Target, an InsO family transposase protein from Paracoccaceae: MVLPDGPNQRWSLDFVSDALTDGRRFRILAVVDDFSRENLVLVADTSLSGHRVARELDKVTAERGMPKTIVSDNVLCAE

Starting antibody Fv, numbered sequentially along each chain: VH: QVQLQQPGAELVKPGASVKLSCKASGYVFTVSAMHWVKQRPGRGLEWIGRIFPYIGQTAYNEKFKSKATLTVDKPSSTAYMALSSLTSADSAVYYCARTDIFEPDRHLYWGQGTTLTVSS VL: QAVVTQESALTTSPGETVTLTCRSSTGAVTTSNYANWVQEKPDHLFTGLIGGTSHRFPGVPARFSGSLIGDKAALTITGGQTEDEAIYFCALRYSSTWVFGGGTKLTVL

This is the structural model for those sequences.
Amino acid sequence: MVLPDGPNQRWSLDFVSDALTDGRRFRILAVVDDFSRENLVLVADTSLSGHRVARELDKVTAERGMPKTIVSDNVLCAE
Amino acid sequence: QVQLQQPGAELVKPGASVKLSCKASGYVFTVSAMHWVKQRPGRGLEWIGRIFPYIGQTAYNEKFKSKATLTVDKPSSTAYMALSSLTSADSAVYYCARTDIFEPDRHLYWGQGTTLTVSS
Amino acid sequence: QAVVTQESALTTSPGETVTLTCRSSTGAVTTSNYANWVQEKPDHLFTGLIGGTSHRFPGVPARFSGSLIGDKAALTITGGQTEDEAIYFCALRYSSTWVFGGGTKLTVL
């Protein structure tokens, strides 16, 4: 595996699921720069729609610029 | 409802190029990868490539790198696959298919396919 | 270039359990290959069944399950039905690309 040579080359995009103390499930959208290991986005909500994900990406790309690559674990199928 | 609309058929001559379309609706186009798949009669399925519309990032099956070019038009929520230097081996049904990694209704949705006939 | 191999054809009967397999030419299939299973019925009707090795898509009957068995990905149909007669494709991810198997024609007699 070849790591990126600097920031804004490759971002990893993941969902993490967990539960609140009242039993409701929530999801965390995490976007990480693979070089710096910085959490560019870390958002928790009981619902993370495609619209919300697009807005969060718009925010971080407006601040940091576009990465060359975004990777995720599910090209044909998500979890 | 998620829909992937593809033209039913295209007839083209050998040596020409064609640009196949896949118009998406019912989901956020920019944050779902779009895949393209080739099916020839009796030969199963071949993955051609995919594009992530947000940044236009592509990945291709090595077999198709010199044949296919994937693009998107984000405002119209339309994915395109251009096929060049067409031969009879390119005659096939071509599908777009999308998967969602964010929504609770994580489905793999397929278009109805475009039948491409390359004939003199 | 990786080759993904499936049984060409299998025959089962209503109520029986049948397992379709998906082998990689590069070695053991693992969860990092994110095995997908897709069903094709007549007139090019494609339906996603399983993704990420074992995740059943919403609306897919519970009789369909995905797993790893030995060095292969597997689709198991527990208590198969006549409407399950179809062609089943697996797809395996290799880094950023995907390779389909040749498909298994399942006949239910």
């Amino acid at each position: 595996m070849v790591l990126p040579d600097g920031p804004n080359q490759r971002w990893s995009l993941d969902f993490v699921s967990d539960a609140l103390t009242d039993g409701r499930r929530f999801r965390i959208l995490a976007v990480v720069d693979d070089f710096s290991r910085e959490n560019l986005v870390l958002v928790a909500d009981t619902s993370l729609s495609g619209h919300r994900v697009a807005r969060e990406l718009d925010k971080v790309t407006a601040e940091r610029g576009m990465p060359k690559t975004i990777v995720s674990d599910n090209v044909l199928c998500a979890e | 409802q998620v829909q992937l609309q593809q033209p039913g058929a295209e007839l083209v001559k050998p040596g020409a190029s064609v640009k196949l379309s896949c118009k998406a609706s019912g989901y956020v186009f920019t944050v779902s990868a779009m895949h393209w798949v080739k099916q020839r009669p009796g030969r199963g399925l071949e993955w051609i490539g995919r594009i992530f519309p947000y940044i236009g990032q592509t990945a291709y099956n090595e077999k198709f790198k010199s044949k296919a070019t994937l693009t998107v038009d984000k405002p119209s929520s339309t994915a395109y696959m251009a096929l060049s230097s067409l031969t009879s081996a390119d005659s096939a049904v071509y599908y777009c298919a999308r998967t969602d990694i964010f929504e609770p209704d994580r489905h793999l949705y397929w278009g109805q396919g475009t039948t491409l006939t390359v004939s003199s | 270039q990786a080759v993904v191999t499936q049984e060409s054809a299998l025959t089962t009967s209503p109520g029986e359990t049948v397992t379709l397999t998906c082998r990689s030419s590069t070695g053991a299939v693992t969860t990092s290959n994110y095995a997908n299973w897709v069903q094709e019925k007549p007139d090019h009707l494609f339906t996603g069944l399983i993704g990420g090795t074992s995740h059943r898509f919403p609306g897919v009957p519970a009789r369909f399950s995905g797993s790893l068995i030995g060095d292969k990905a597997a689709l198991t149909i527990t208590g198969g039905q006549t409407e399950d007669e179809a062609i089943y494709f697996c797809a395996l991810r290799y880094s950023s690309t995907w390779v389909f198997g040749g498909g298994t024609k399942l006949t239910v007699l």

Every structure and binding outcome here is a computed prediction, and nothing has been measured.

## Candidate 1: VH R106S, VL Y34S

VH R106 in CDR-H3 has no stable target contact, while VL Y34 in CDR-L1 packs against target D73. The variant is predicted to perform on par with the starting design. VH S106 stays free and VL S34 only grazes target C77, suggesting that the tyrosine contributes little. Neither change is kept.

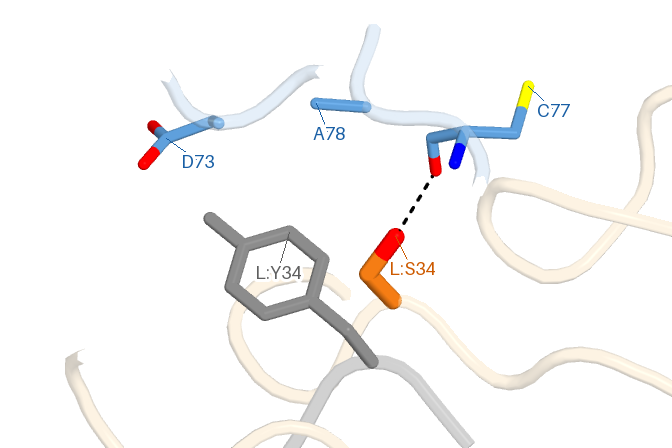
VL Y34S near target D73, C77 and A78, with the old side chain gray, the new one orange and target residues blue. Each close-up shows one of several predicted models, with close polar atoms joined by dashes; the discussion ignores those that don't recur across predictions.

## Candidate 2: VH V28T, VL H55Y

VH V28 in CDR-H1 rests on the target helix at G50 and H51; VL H55 in CDR-L2 makes no lasting contact. Predicted affinity stays level, and both changes are dropped. Threonine, shaped much like valine, keeps G50 and hydrogen-bonds to the H51 backbone, probably an even trade. VL Y55 stays off the target.

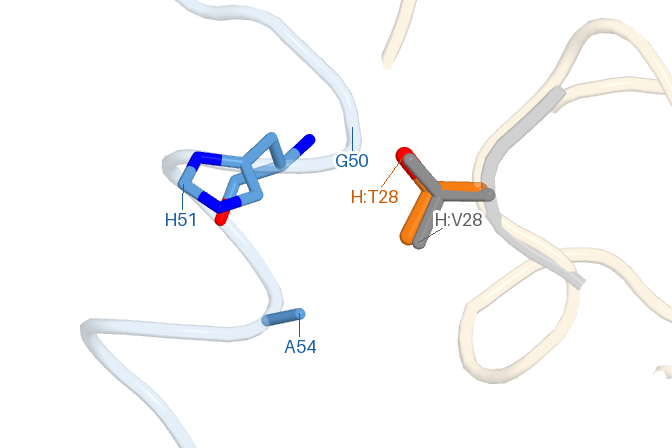
VH V28T beside target G50, H51 and A54.

## Candidate 3: VH I55V

VH I55 in CDR-H2 packs on target strand residues T69 and I70. The change spares predicted affinity and is not kept. Valine contacts target M66, P67 and I70, which may offset the loss of VH Q57's hydrogen bond to the I70 backbone.

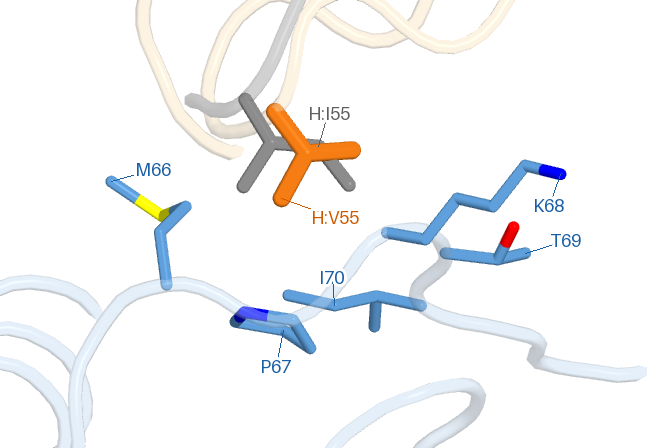
VH I55V beside target M66 through I70.

## Candidate 4: VH T30V

VH T30 in CDR-H1 brushes target A54. In the prediction, the variant matches the starting design, which stays in place. Valine touches A54 just as lightly, so the hydroxyl seems unimportant.

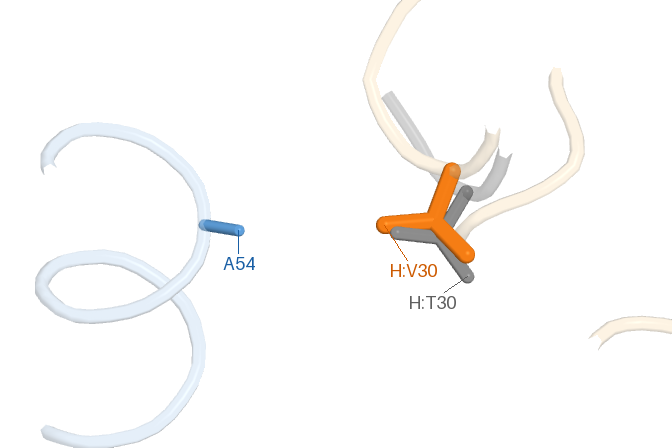
VH T30V near target A54.

## Candidate 5: VH R106Q

This change replaces the uncontacted CDR-H3 arginine with a neutral amide. It is a predicted gain for binding and gives the best design so far. The pose shifts, but glutamine has no stable contact either, so the contacts do not explain the gain.

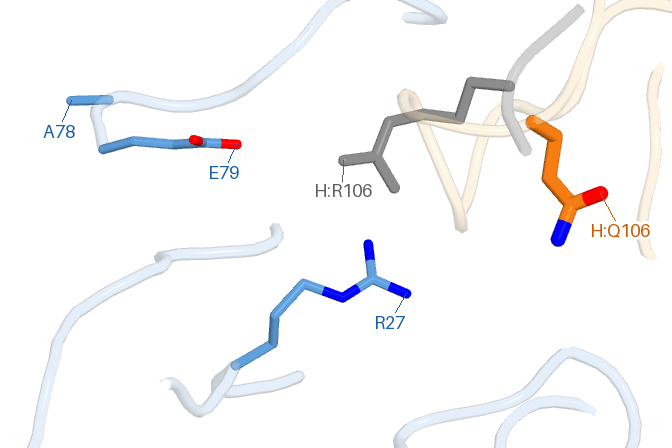
VH R106Q with target R27, A78 and E79.

## Candidate 6: VH E103S

VH E103 in CDR-H3 now only skims target R27. The variant is predicted to perform as well as the best design so far and is set aside. Serine skims R27 too, and VH F102 picks up target S49. The negative charge appears dispensable.

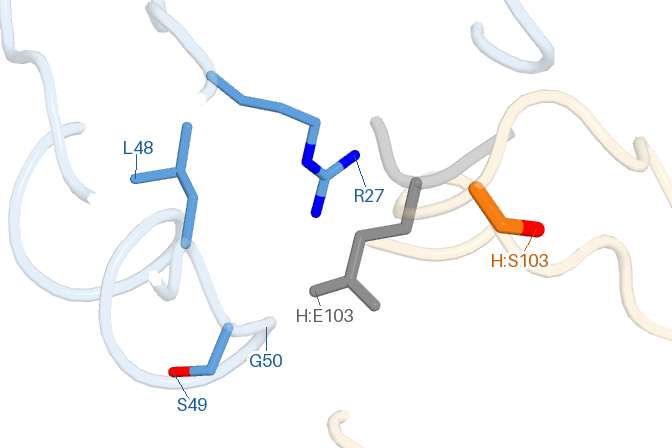
VH E103S near target R27, L48, S49 and G50.

## Candidate 7: VH I55Y

Tyrosine replaces the isoleucine lying on target T69 and I70. The binder is expected to lose affinity, so isoleucine stays. Tyrosine reaches target L13, L57, M66, P67 and I70 and hydrogen-bonds to T61. However, the pose shifts, VH Y54 loses target M66, and VH Q57 loses its bond to target I70. The large ring probably displaces its neighbors.

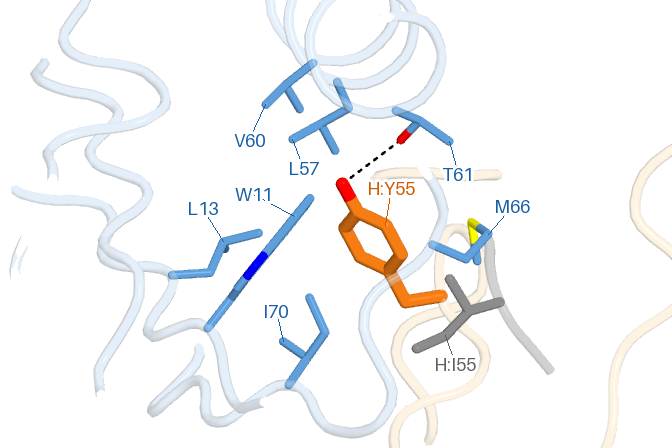
VH I55Y among target L13, L57, T61, M66 and I70.

## Candidate 8: VH I101Q

VH I101 in CDR-H3 packs against target N74. The change compromises predicted affinity and is dropped. Glutamine lies on target F15 instead, the pose shifts, and the backbone bond to target R27 passes from VH F102 to VH E103. A polar amide may suit this largely nonpolar patch poorly.

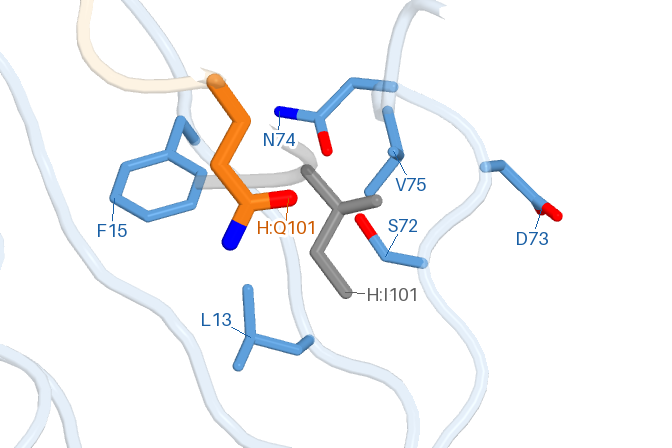
VH I101Q near target L13, F15, N74 and V75.

## Candidate 9: VH Y54W

VH Y54 in CDR-H2 packs on target L57 and M66 and hydrogen-bonds to D58, T61 and the backbone of L57 and D58. The variant is predicted to underperform the best design so far and is discarded. Tryptophan touches target W11, L57, T61, P67 and I70, but loses M66 and keeps hydrogen bonding only to D58. Its double ring may fit less well than a single one.

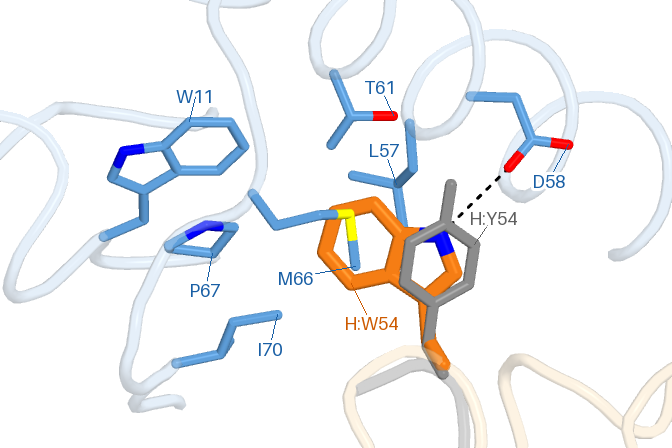
VH Y54W among target W11, L57, D58, T61 and M66.

## Candidate 10: VH P104L

VH P104 in CDR-H3 has no persistent target contact. The change is binding-neutral in the prediction and is not kept. Leucine finds no partner either, which may explain the tie, although VH F102 gains packing on target R27.

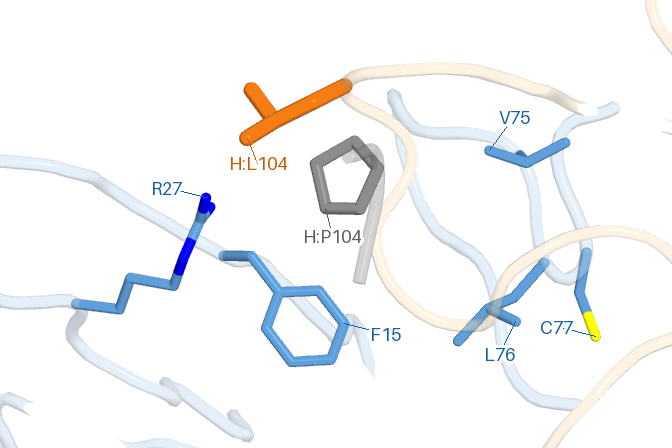
VH P104L with target F15, R27, V75 and L76.

## Candidate 11: VL Y34R

VL Y34 now only grazes target D73. The variant is predicted to perform on par with the best design so far, so tyrosine remains. The pose shifts, and arginine brushes target D73 and A78 without forming a salt bridge, so its charge probably adds little.

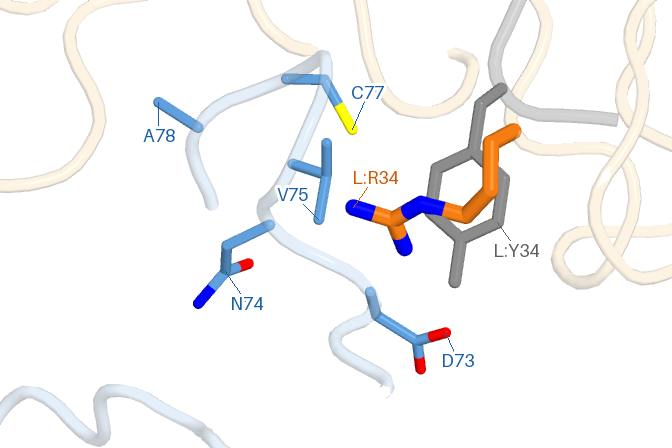
VL Y34R near target D73, N74 and A78.

## Candidate 12: VL G52K

VL G52 in CDR-L2 makes no stable contact. Expected affinity is unchanged, and glycine stays. Lysine does not engage the target, and new VH packing on target L76, C77 and A78 brings no evident benefit.

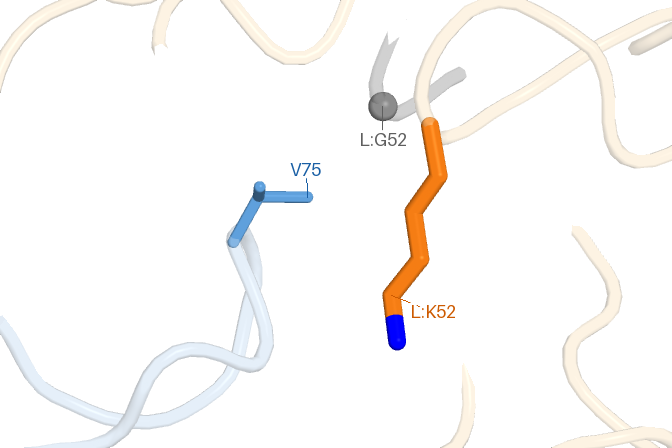
VL G52K with target V75.

## Candidate 13: VH A33L

VH A33 in CDR-H1 has no consistent hold on the target. The change boosts predicted affinity and joins VH R106Q in the best design so far. Leucine packs on target V75 and L76, likely burying nonpolar loop surface that alanine is too short to cover.

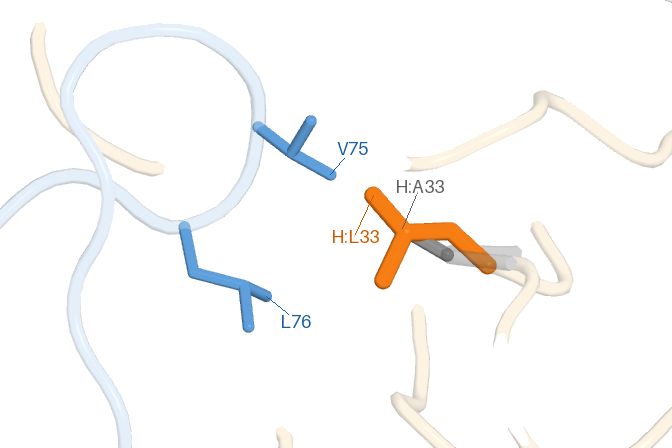
VH A33L beside target V75 and L76.

## Candidate 14: VH F102G, VL Y34L

VH F102 in CDR-H3 packs on target F15 and G50, and its backbone bonds to R27. VL Y34 skims target D73 and N74. The pair is predicted to match the best design so far and is dropped. Glycine loses the packing but keeps the backbone bond, while leucine just touches N74. New packing of VH F52 on target I70 may compensate.

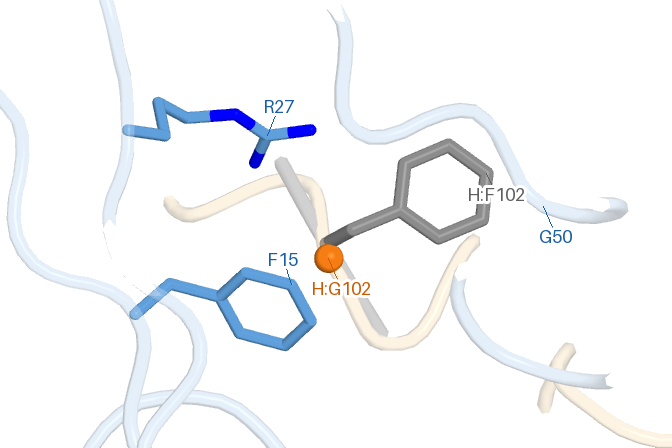
VH F102G near target F15, R27 and G50.

## Candidate 15: VH F102G

Here the ring on target F15 and G50 is removed with no other change. This is predicted to be binding-neutral and is not kept. The backbone bond to target R27 survives, and VH I101 gains target L13, though VH Q106 loses a bond it has formed to target N74. The ring itself seems dispensable.

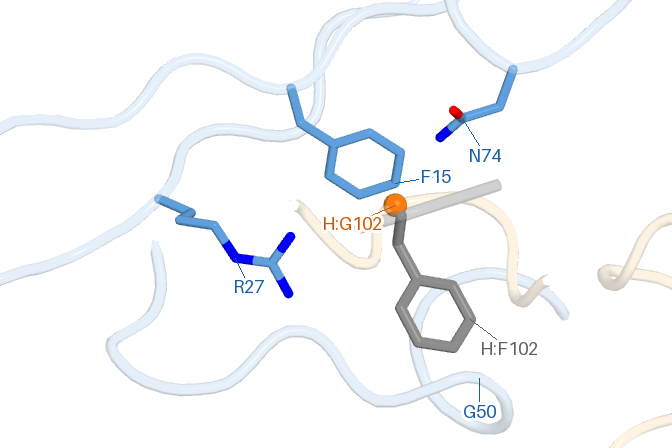
VH F102G with target F15, R27, G50 and N74.

## Candidate 16: VH F102I, VL S32G

The same phenylalanine becomes isoleucine, and VL S32, a CDR-L1 residue without stable contacts, becomes glycine. The variant is predicted to perform better than the best design so far, and both changes carry forward. Isoleucine packs on target F15 and V53 without the R27 bond, VH F52 gains target I70, and VL G32 stays free. A branched side chain may fit this nonpolar spot better, but neither change is tested alone.

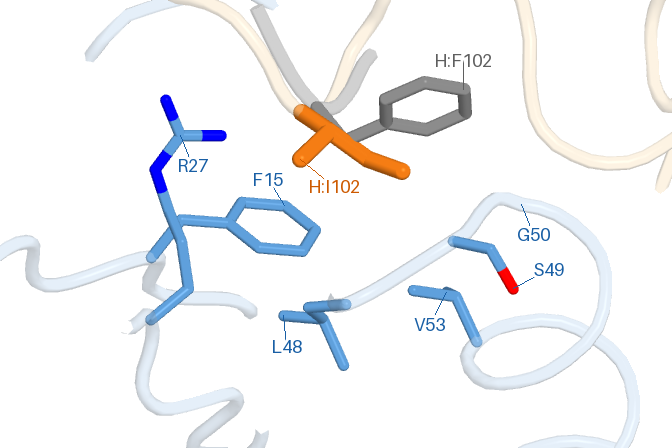
VH F102I among target F15, R27, G50 and V53.

## Candidate 17: VH V31R, F52W and Y54F, VL Y34E

VH V31 in CDR-H1 packs on target G50, V53 and A54, and VH F52 in CDR-H2 on target I70 and L76. VH Y54 retains its contacts around target L57, D58 and T61, and VL Y34 rests on target N74. The binder is expected to suffer a large loss in affinity, and all four changes are dropped. No reliable pose emerges, so new contacts are unknown. Arginine against the nonpolar helix face or tryptophan's bulk could be responsible, but no single change can be blamed.

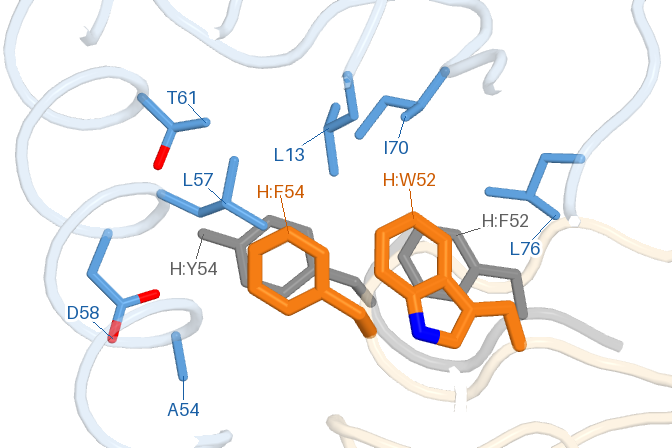
VH Y54F and F52W laid onto the earlier design's pose, near target L57, D58, T61, I70 and L76.

## Candidate 18: VH Y54F, I55H and P104L, VL R93S

VH Y54 packs and hydrogen-bonds as before, VH I55 lies on target M66, T69 and I70, and VH P104 is free. VL R93 in CDR-L3 bonds to the target N74 backbone. Together the changes boost predicted affinity, and all are kept.

VH F54 gives up the hydrogen bonds but packs on target L57, D58, T61, M66 and I70. VH H55 holds M66 and I70 and bonds to the target backbone at P67 and K68. VH L104 reaches target V75, which VH L33 releases, while VL S93 only brushes N74. Histidine may add bonding without tyrosine's bulk, though the credit cannot be divided. Y54F is evidently tolerated in this setting.

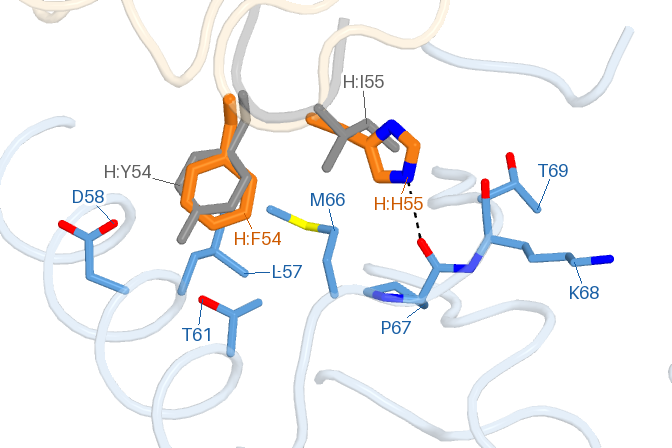
VH Y54F and I55H among target L57, D58, T61, M66, P67 and K68.

## The resulting design

Candidate 18 is the best overall, with a confidently modelled interface and predicted binding far better than the start. It carries VH A33L, Y54F, I55H, F102I, P104L and R106Q, plus VL S32G and R93S.

Final sequence: VH: QVQLQQPGAELVKPGASVKLSCKASGYVFTVSLMHWVKQRPGRGLEWIGRIFPFHGQTAYNEKFKSKATLTVDKPSSTAYMALSSLTSADSAVYYCARTDIIELDQHLYWGQGTTLTVSS VL: QAVVTQESALTTSPGETVTLTCRSSTGAVTTGNYANWVQEKPDHLFTGLIGGTSHRFPGVPARFSGSLIGDKAALTITGGQTEDEAIYFCALSYSSTWVFGGGTKLTVL

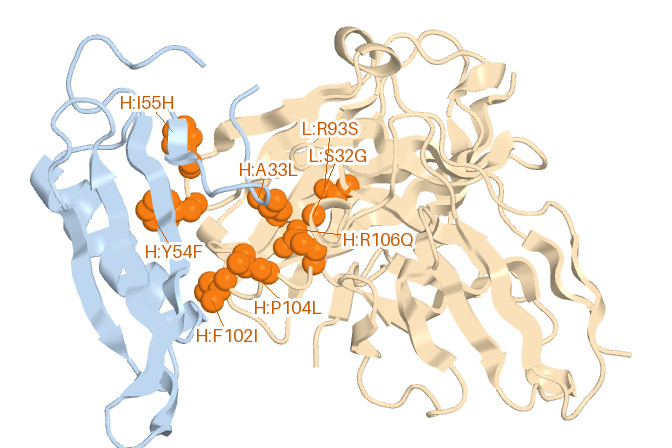
The final complex, with the target pale blue, the binder pale orange and changed side chains as orange spheres.

## What the target wants

The predictions favor nonpolar side chains of moderate size. VH V28 and V31 cover the target helix around G50 to A54. VH F52, a single aromatic ring at VH 54 and histidine at VH 55 cover the surface around target L57, M66 and I70. Isoleucine at VH 102 meets target F15 and V53, and VH I101 and L104 meet target V75. Leucine is favored at VH 33, though its contact does not fully persist, and glutamine over arginine at VH 106.

Polar groups mostly serve the target's backbone: VH H55 at P67 and K68, VH Q57 at I70, and VH R50 and VL S96 at C77. VH K65 adds a salt bridge to target E79.

The predictions disfavor tryptophan at VH 54, tyrosine at VH 55, glutamine at VH 101, and the combined changes of candidate 17. Changes at lightly engaged positions such as VH 30, VH 103 and VL 52 make little predicted difference, and extra contacts alone do not ensure a gain.